# Fitting a nanobody to a Bartonella MarR family regulator

The starting design is a 116-residue nanobody (VHH) modelled against a MarR family winged helix-turn-helix transcriptional regulator from an unclassified Bartonella. All structures and binding effects described here are computed, and none has been measured.

Target sequence: MPDRQGLLKKLQTTSRFLRTALAQELQKEGLYPGQDNVLLALSLKGELTLGQLAHELDVRPPTITKTILRLANQGFVEKNTSTEDQRQSFVSLTSKGLNIVNRLQTHLNAIEKTALNDVSNDEITILTELLQRIERNLA

Starting nanobody, numbered sequentially rather than by an antibody scheme: QVQLQESGGGLVQAGGSLRLSCAASGNTSGINVYGWYRQAPGKEREFVAGIDSSGTNYADSVKGRFTISRDNAKNTVYLQMNSLKPEDTAVYYCAAYQYGRPGAYWGQGTQVTVSS

Here is the predicted structure of the unmutated complex.
């Protein structure tokens, strides 16, 4: 019989290893966990309001405000008032932010390559479906 | 709407230079960041250089060899590429980010080929 409790423990351990590897690469760039998600969201969707970022990343507004202030102090983003509505503020990437997103993507790709070494495309497809099924069962 | 058109690509020997141009037209007010990206065959598109009101930024692979600049009167962004290497061979794309608009505007790309 397969060891179902051992599998669930393995998932927890694997997730921790992945988060540790990512945190180490983020640290090399002077980034903290959470900043990567903001930078990637802005890269994908362009400028967003603080409310849109909070919703997109499923975090509370005070958390996103703090993250944006830190990113702005590091020069990766800026907060600007809309030219069409002076009461709205948007967050957008700077040119330094565009560069750090590129470096971040390189780090993420390297982690993926290392983690999936000797894992075939068919195995990745099966694993992805199984993880999605587990997520649906736990929702 | 913003339209971007790149020009200045071509074939050049290693060690040579090229200057790319990106002309922006249409409703260009509020463009706050320009970027140059490149995509080599079989690779993902990567950042090369960016320019905004606070200055310029470069990918490590091109720093010291490439210079981004802009002429606001012409709504044109330039990429001066010096000391070109075969690994610089790619399609180069101009991107513009406009305040108050989602995503980026992209040009069609211009081919740069560096022969050894």

Much of the nanobody's interface lies along one target helix. V33 in CDR1 rests against target S95 and L98, and framework F47 against target L98, N99 and N102. In CDR2, D52 hydrogen-bonds to the backbone of target S95, while N57 and Y58 hydrogen-bond to target N99. Framework D60 forms a salt bridge with target R103. CDR3 reaches from target L98 across to K45, E47 and N80.

Each variant is compared with the parent sequence, meaning the best design up to that point.

## Variant 1: G100H

What happens when glycine 100 in CDR3 becomes histidine?

Prediction: The variant is predicted to bind more tightly. Glycine offers only a backbone hydrogen bond to target E47. Histidine keeps it, adds a side-chain hydrogen bond to that glutamate, and packs against target F90. A polar ring probably suits a spot bordered by both an acid and an aromatic residue. G100H is carried forward.

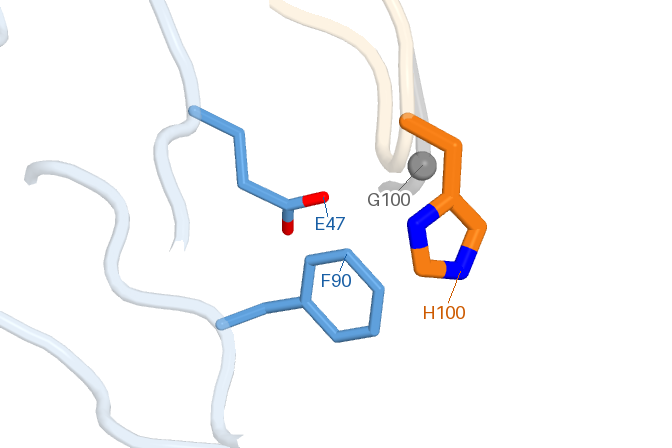
G100H beside target E47 and F90, with the old side chain in gray, the new one in orange and target residues in blue. Only one of the repeated predictions is pictured each time, with dashes for its possible hydrogen bonds; the text counts only contacts that most of the models share.

## Variant 2: N32F

How does phenylalanine compare with asparagine at position 32 in CDR1?

Prediction: Tighter binding is expected. Asparagine hydrogen-bonds to target S92, on a strand, whereas phenylalanine packs against it. Elsewhere, binder Y97 gains packing on target S43, and binder Y99 loses a hydrogen bond to target E78. The added packing seems to outweigh the lost polar contacts. N32F joins the parent sequence.

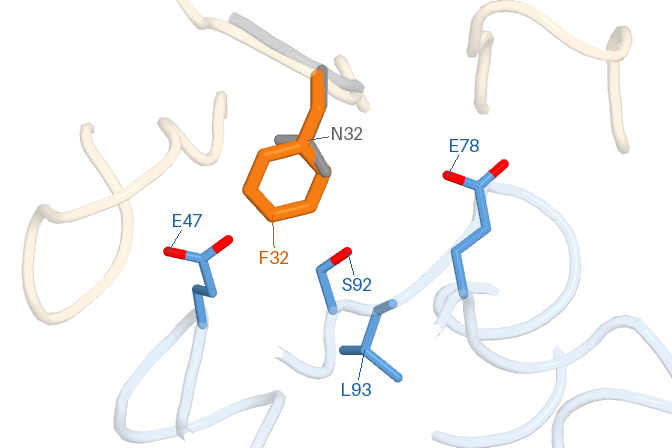
N32F with target E47, E78, S92 and L93.

## Variant 3: Y97S

What follows from exchanging tyrosine 97 in CDR3 for serine?

Prediction: This variant is predicted to bind far more weakly. Tyrosine hydrogen-bonds to the backbone of target S43 and lies against target S43, G46 and L98, bridging two helices. With serine, the nanobody cannot be placed reliably. Serine still has a hydroxyl, but presumably lacks the reach and surface to span that gap. Y97 stays.

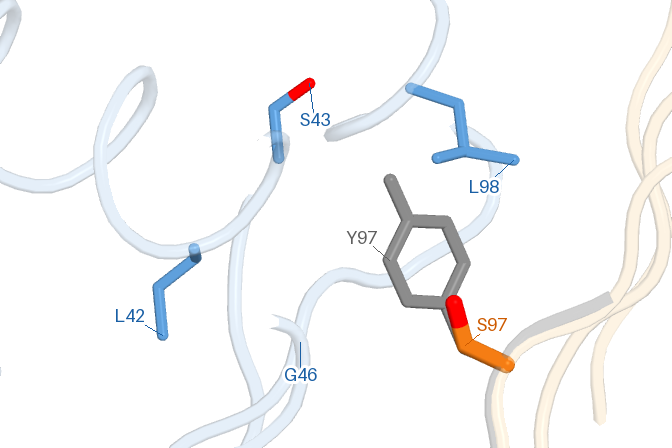
Y97S laid onto the parent's pose, with target L42, S43, G46 and L98.

## Variant 4: N57R

What does arginine do in place of asparagine 57 in CDR2?

Prediction: Much weaker binding is predicted. Asparagine fits against target S95, K96 and N99 and hydrogen-bonds to N99. The arginine variant has no dependable pose, so its contacts are unknown. A long, positive side chain may crowd the helix and repel target K96. The parent sequence keeps N57.

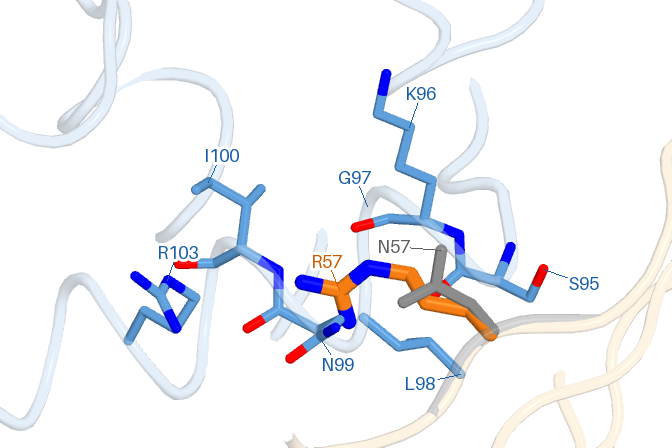
N57R laid onto the parent's pose, with the target stretch from S95 to I100 and R103.

## Variant 5: I51D

How does the design respond to aspartate at isoleucine 51 in CDR2?

Prediction: It is predicted to bind far more weakly. Both residues only graze target S95, so the contacts do not explain the loss. This isoleucine usually faces a nanobody's core, where a charge could unsettle the loop carrying D52 and N57. The mutation is dropped.

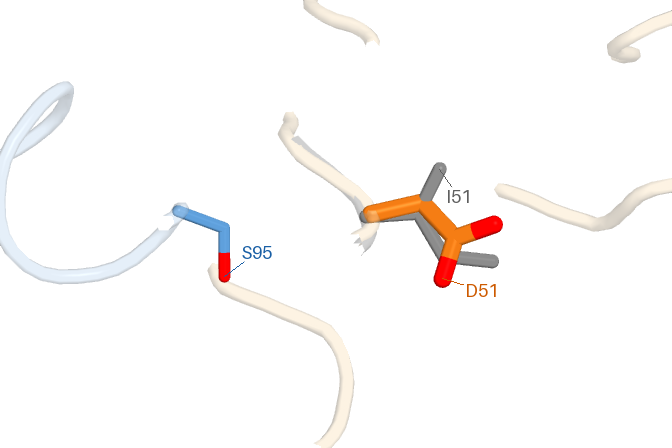
I51D near target S95.

## Variant 6: G35R

What is the effect of replacing glycine 35 in CDR1 with arginine?

Prediction: Modelled binding is far weaker. Glycine makes only marginal contact with target L98, and with arginine the complex has no trustworthy arrangement. Binder V33, F47 and Y97 already gather around that leucine, so there is probably no room for a large, charged side chain. G35 is retained.

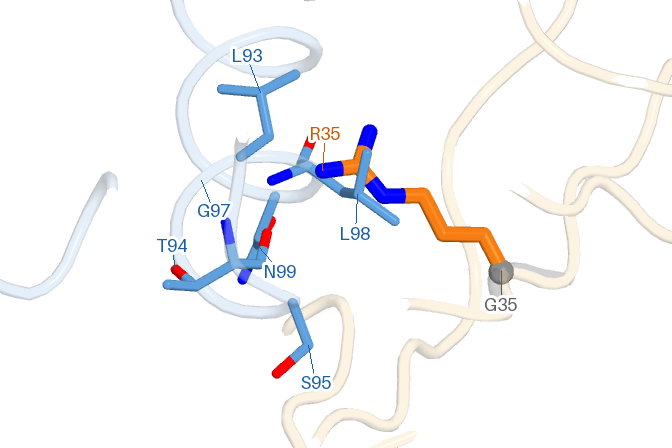
G35R laid onto the parent's pose, with target L93, T94, S95, G97, L98 and N99.

## Variant 7: G103N

What changes when glycine 103 in CDR3 becomes asparagine?

Prediction: The nanobody is expected to bind much more weakly. The glycine backbone hydrogen-bonds to the backbone of target K45, at the end of a helix. Asparagine loses this bond and merely brushes target L44. Glycine may allow a close approach or a backbone shape that asparagine disfavors. The parent sequence stands.

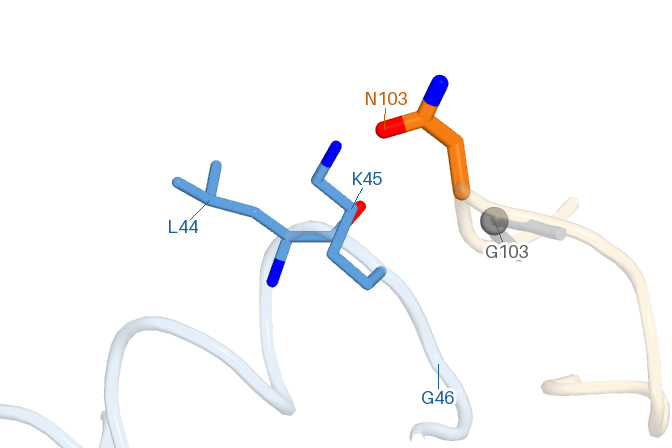
G103N with target L44, K45 and G46.

## Variant 8: Y99R

How does arginine fare in place of tyrosine 99 in CDR3?

Prediction: This mutation is predicted to make the nanobody bind more tightly. Tyrosine packs against target E47. Arginine preserves that packing and adds a salt bridge, while binder F32 also comes to rest on E47. Pairing the glutamate with an opposite charge is the likely benefit. The parent sequence now carries G100H+N32F+Y99R.

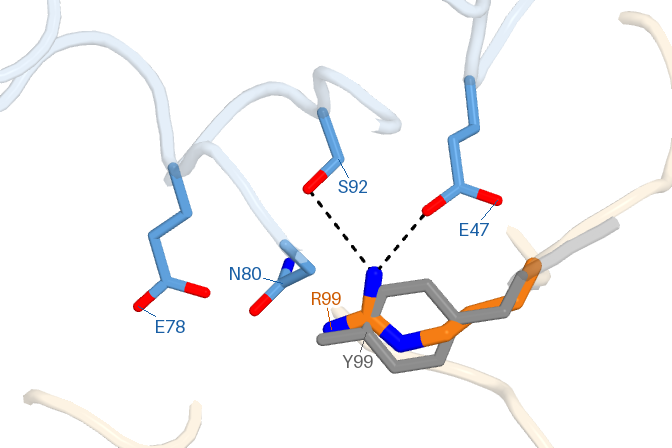
Y99R with target E47, E78, N80 and S92.

## Variant 9: P102R

What results from turning proline 102 in CDR3 into arginine?

Prediction: Predicted binding is about the same. Proline and arginine alike only skim target K45. The position seems peripheral enough to tolerate a very different side chain without profiting from it. P102 remains.

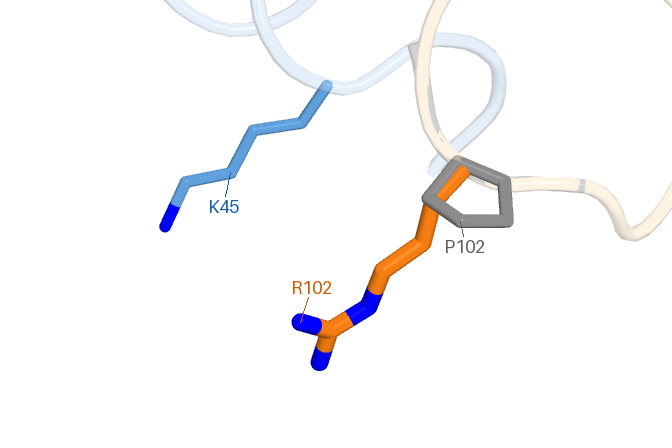
P102R near target K45.

## Variant 10: G50N

What does asparagine bring to position 50, a glycine in CDR2?

Prediction: The variant is predicted to bind far more weakly. Glycine has only a faint contact with target S95, yet the asparagine variant finds no convincing pose. As at binder position 35, the absence of a side chain may be what lets the target helix lie close. The parent sequence keeps its glycine.

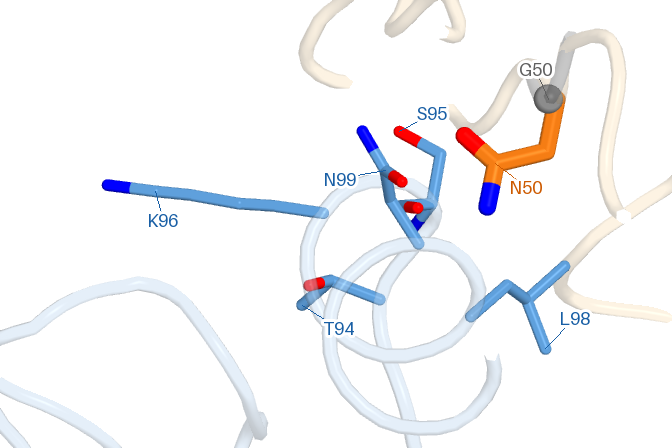
G50N laid onto the parent's pose, with target T94, S95, K96, L98 and N99.

## Variant 11: Y34F

What happens when tyrosine 34 in CDR1 gives up its hydroxyl to become phenylalanine?

Prediction: Little change in binding is expected. Either ring has minimal contact with target L98, which suggests that the hydroxyl contributes little. Binder D52 loses a hydrogen bond to target S95, at no evident cost. The mutation is not adopted.

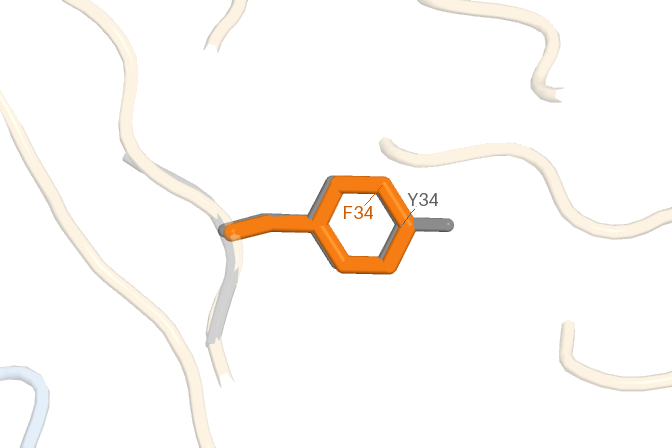
Y34F, with no target residue close enough to be drawn.

## Variant 12: S54K

How does lysine compare with serine at position 54 in CDR2?

Prediction: The two are predicted to bind about equally well. Serine hardly reaches target E78, whereas lysine forms a salt bridge with it. At this apparently exposed edge, the attraction may only repay the cost of displacing water and restraining a flexible side chain. S54 stays.

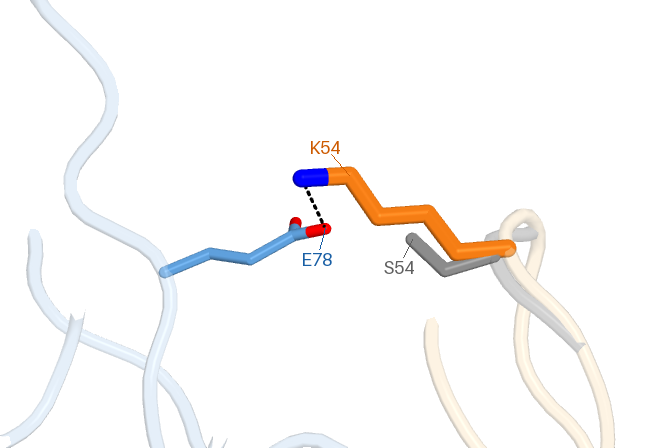
S54K with target E78.

## Variant 13: G103Q

What does glutamine do in place of glycine 103 in CDR3?

Prediction: It is predicted to make the nanobody bind more weakly. The backbone bond to target K45 disappears, and glutamine makes no lasting contact with the target. Binder N57 gains packing on target N99, while binder D52 loses a hydrogen bond to target S95. The predicted penalty is smaller than for asparagine, but both mutations break the same backbone bond, which points to its importance. G103 is kept.

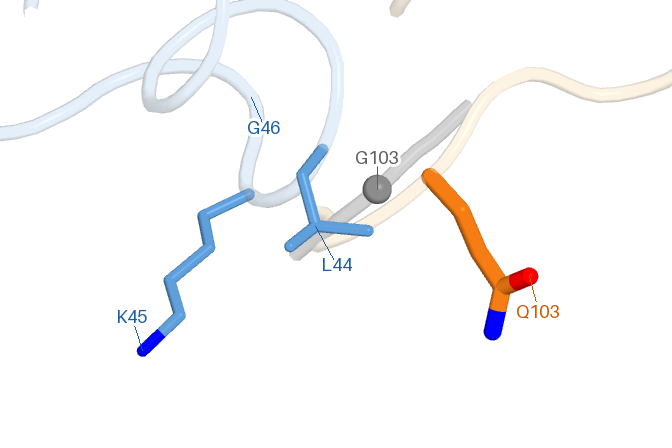
G103Q with target L44, K45 and G46.

## Variant 14: R101H

What follows when arginine 101 in CDR3 becomes histidine?

Prediction: Computed binding is essentially unchanged. Arginine lightly touches target K45, G46 and E47, and histidine just as lightly touches K45 and E47. Unlike binder R99, this arginine forms no salt bridge with E47, so there is probably little to lose. The parent sequence is unaltered.

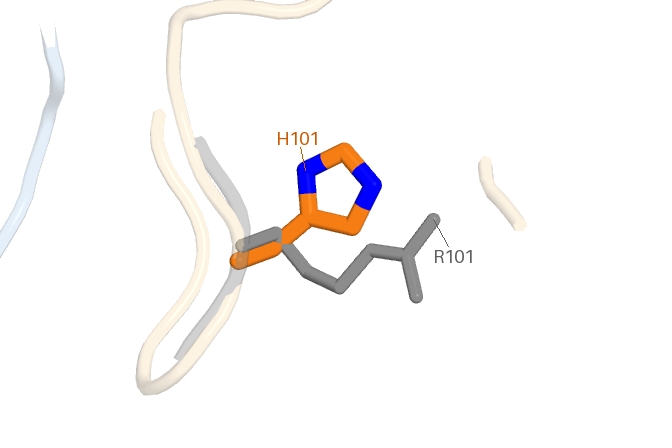
R101H, with no target residue near enough to be drawn.

## Variant 15: S53H

What is the effect of histidine in place of serine 53 in CDR2?

Prediction: Binding is predicted to stay about level. Serine scarcely meets target E78, while histidine hydrogen-bonds to it and packs against it. Together with S54K, this suggests that extra contact with E78 earns little. The mutation is not carried forward.

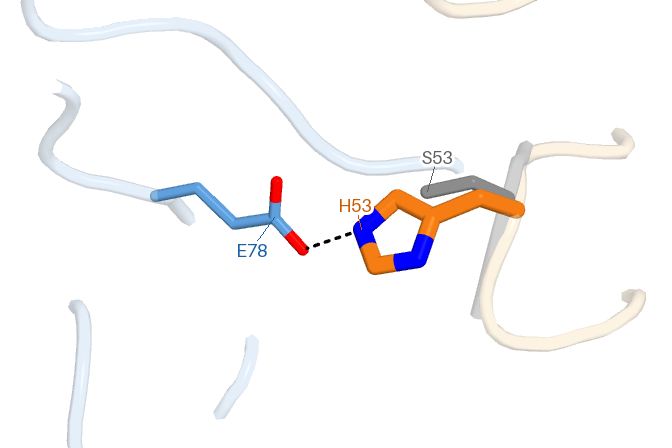
S53H with target E78.

## What this target wants from a binder

The best design carries G100H+N32F+Y99R. It is predicted to bind far more tightly than the starting nanobody, and its interface is modelled with confidence.

Final sequence: QVQLQESGGGLVQAGGSLRLSCAASGNTSGIFVYGWYRQAPGKEREFVAGIDSSGTNYADSVKGRFTISRDNAKNTVYLQMNSLKPEDTAVYYCAAYQRHRPGAYWGQGTQVTVSS

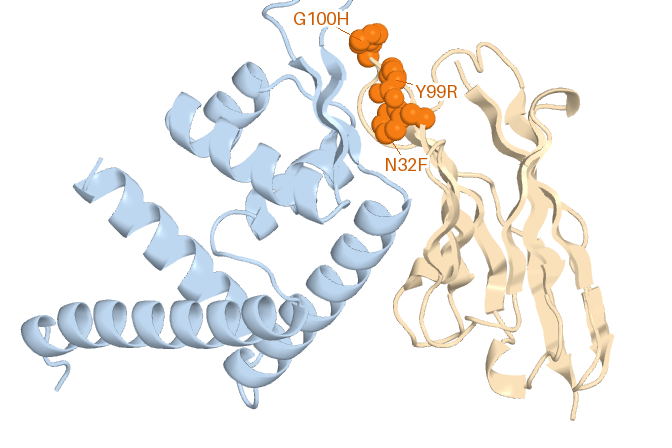
The whole final complex, with the target in pale blue, the binder in pale orange and side chains that differ from the start as orange spheres.

The predictions favor surrounding target E47 with complementary side chains: a positive one at binder position 99, a hydrogen-bonding ring at 100 that also meets target F90, and an aromatic ring at 32 that also covers target S92.

They also favor preserving the hold on the target helix running from S95 to R103. That means a large aromatic residue at binder position 97, where tyrosine links target L98 to S43, and a compact polar one at 57 for target N99. Binder V33 and F47 supply nonpolar packing, and D52, Y58 and D60 supply polar contacts, though no variant tests these residues.

The changes to avoid are shrinking binder Y97, placing arginine at 57, putting a charge at hydrophobic I51, and replacing the glycines at 35, 50 and 103, which appear to let the two proteins meet closely. The mutations tried at binder positions 34, 53, 54, 101 and 102 leave predicted binding about the same, even when they add a salt bridge or hydrogen bond to target E78.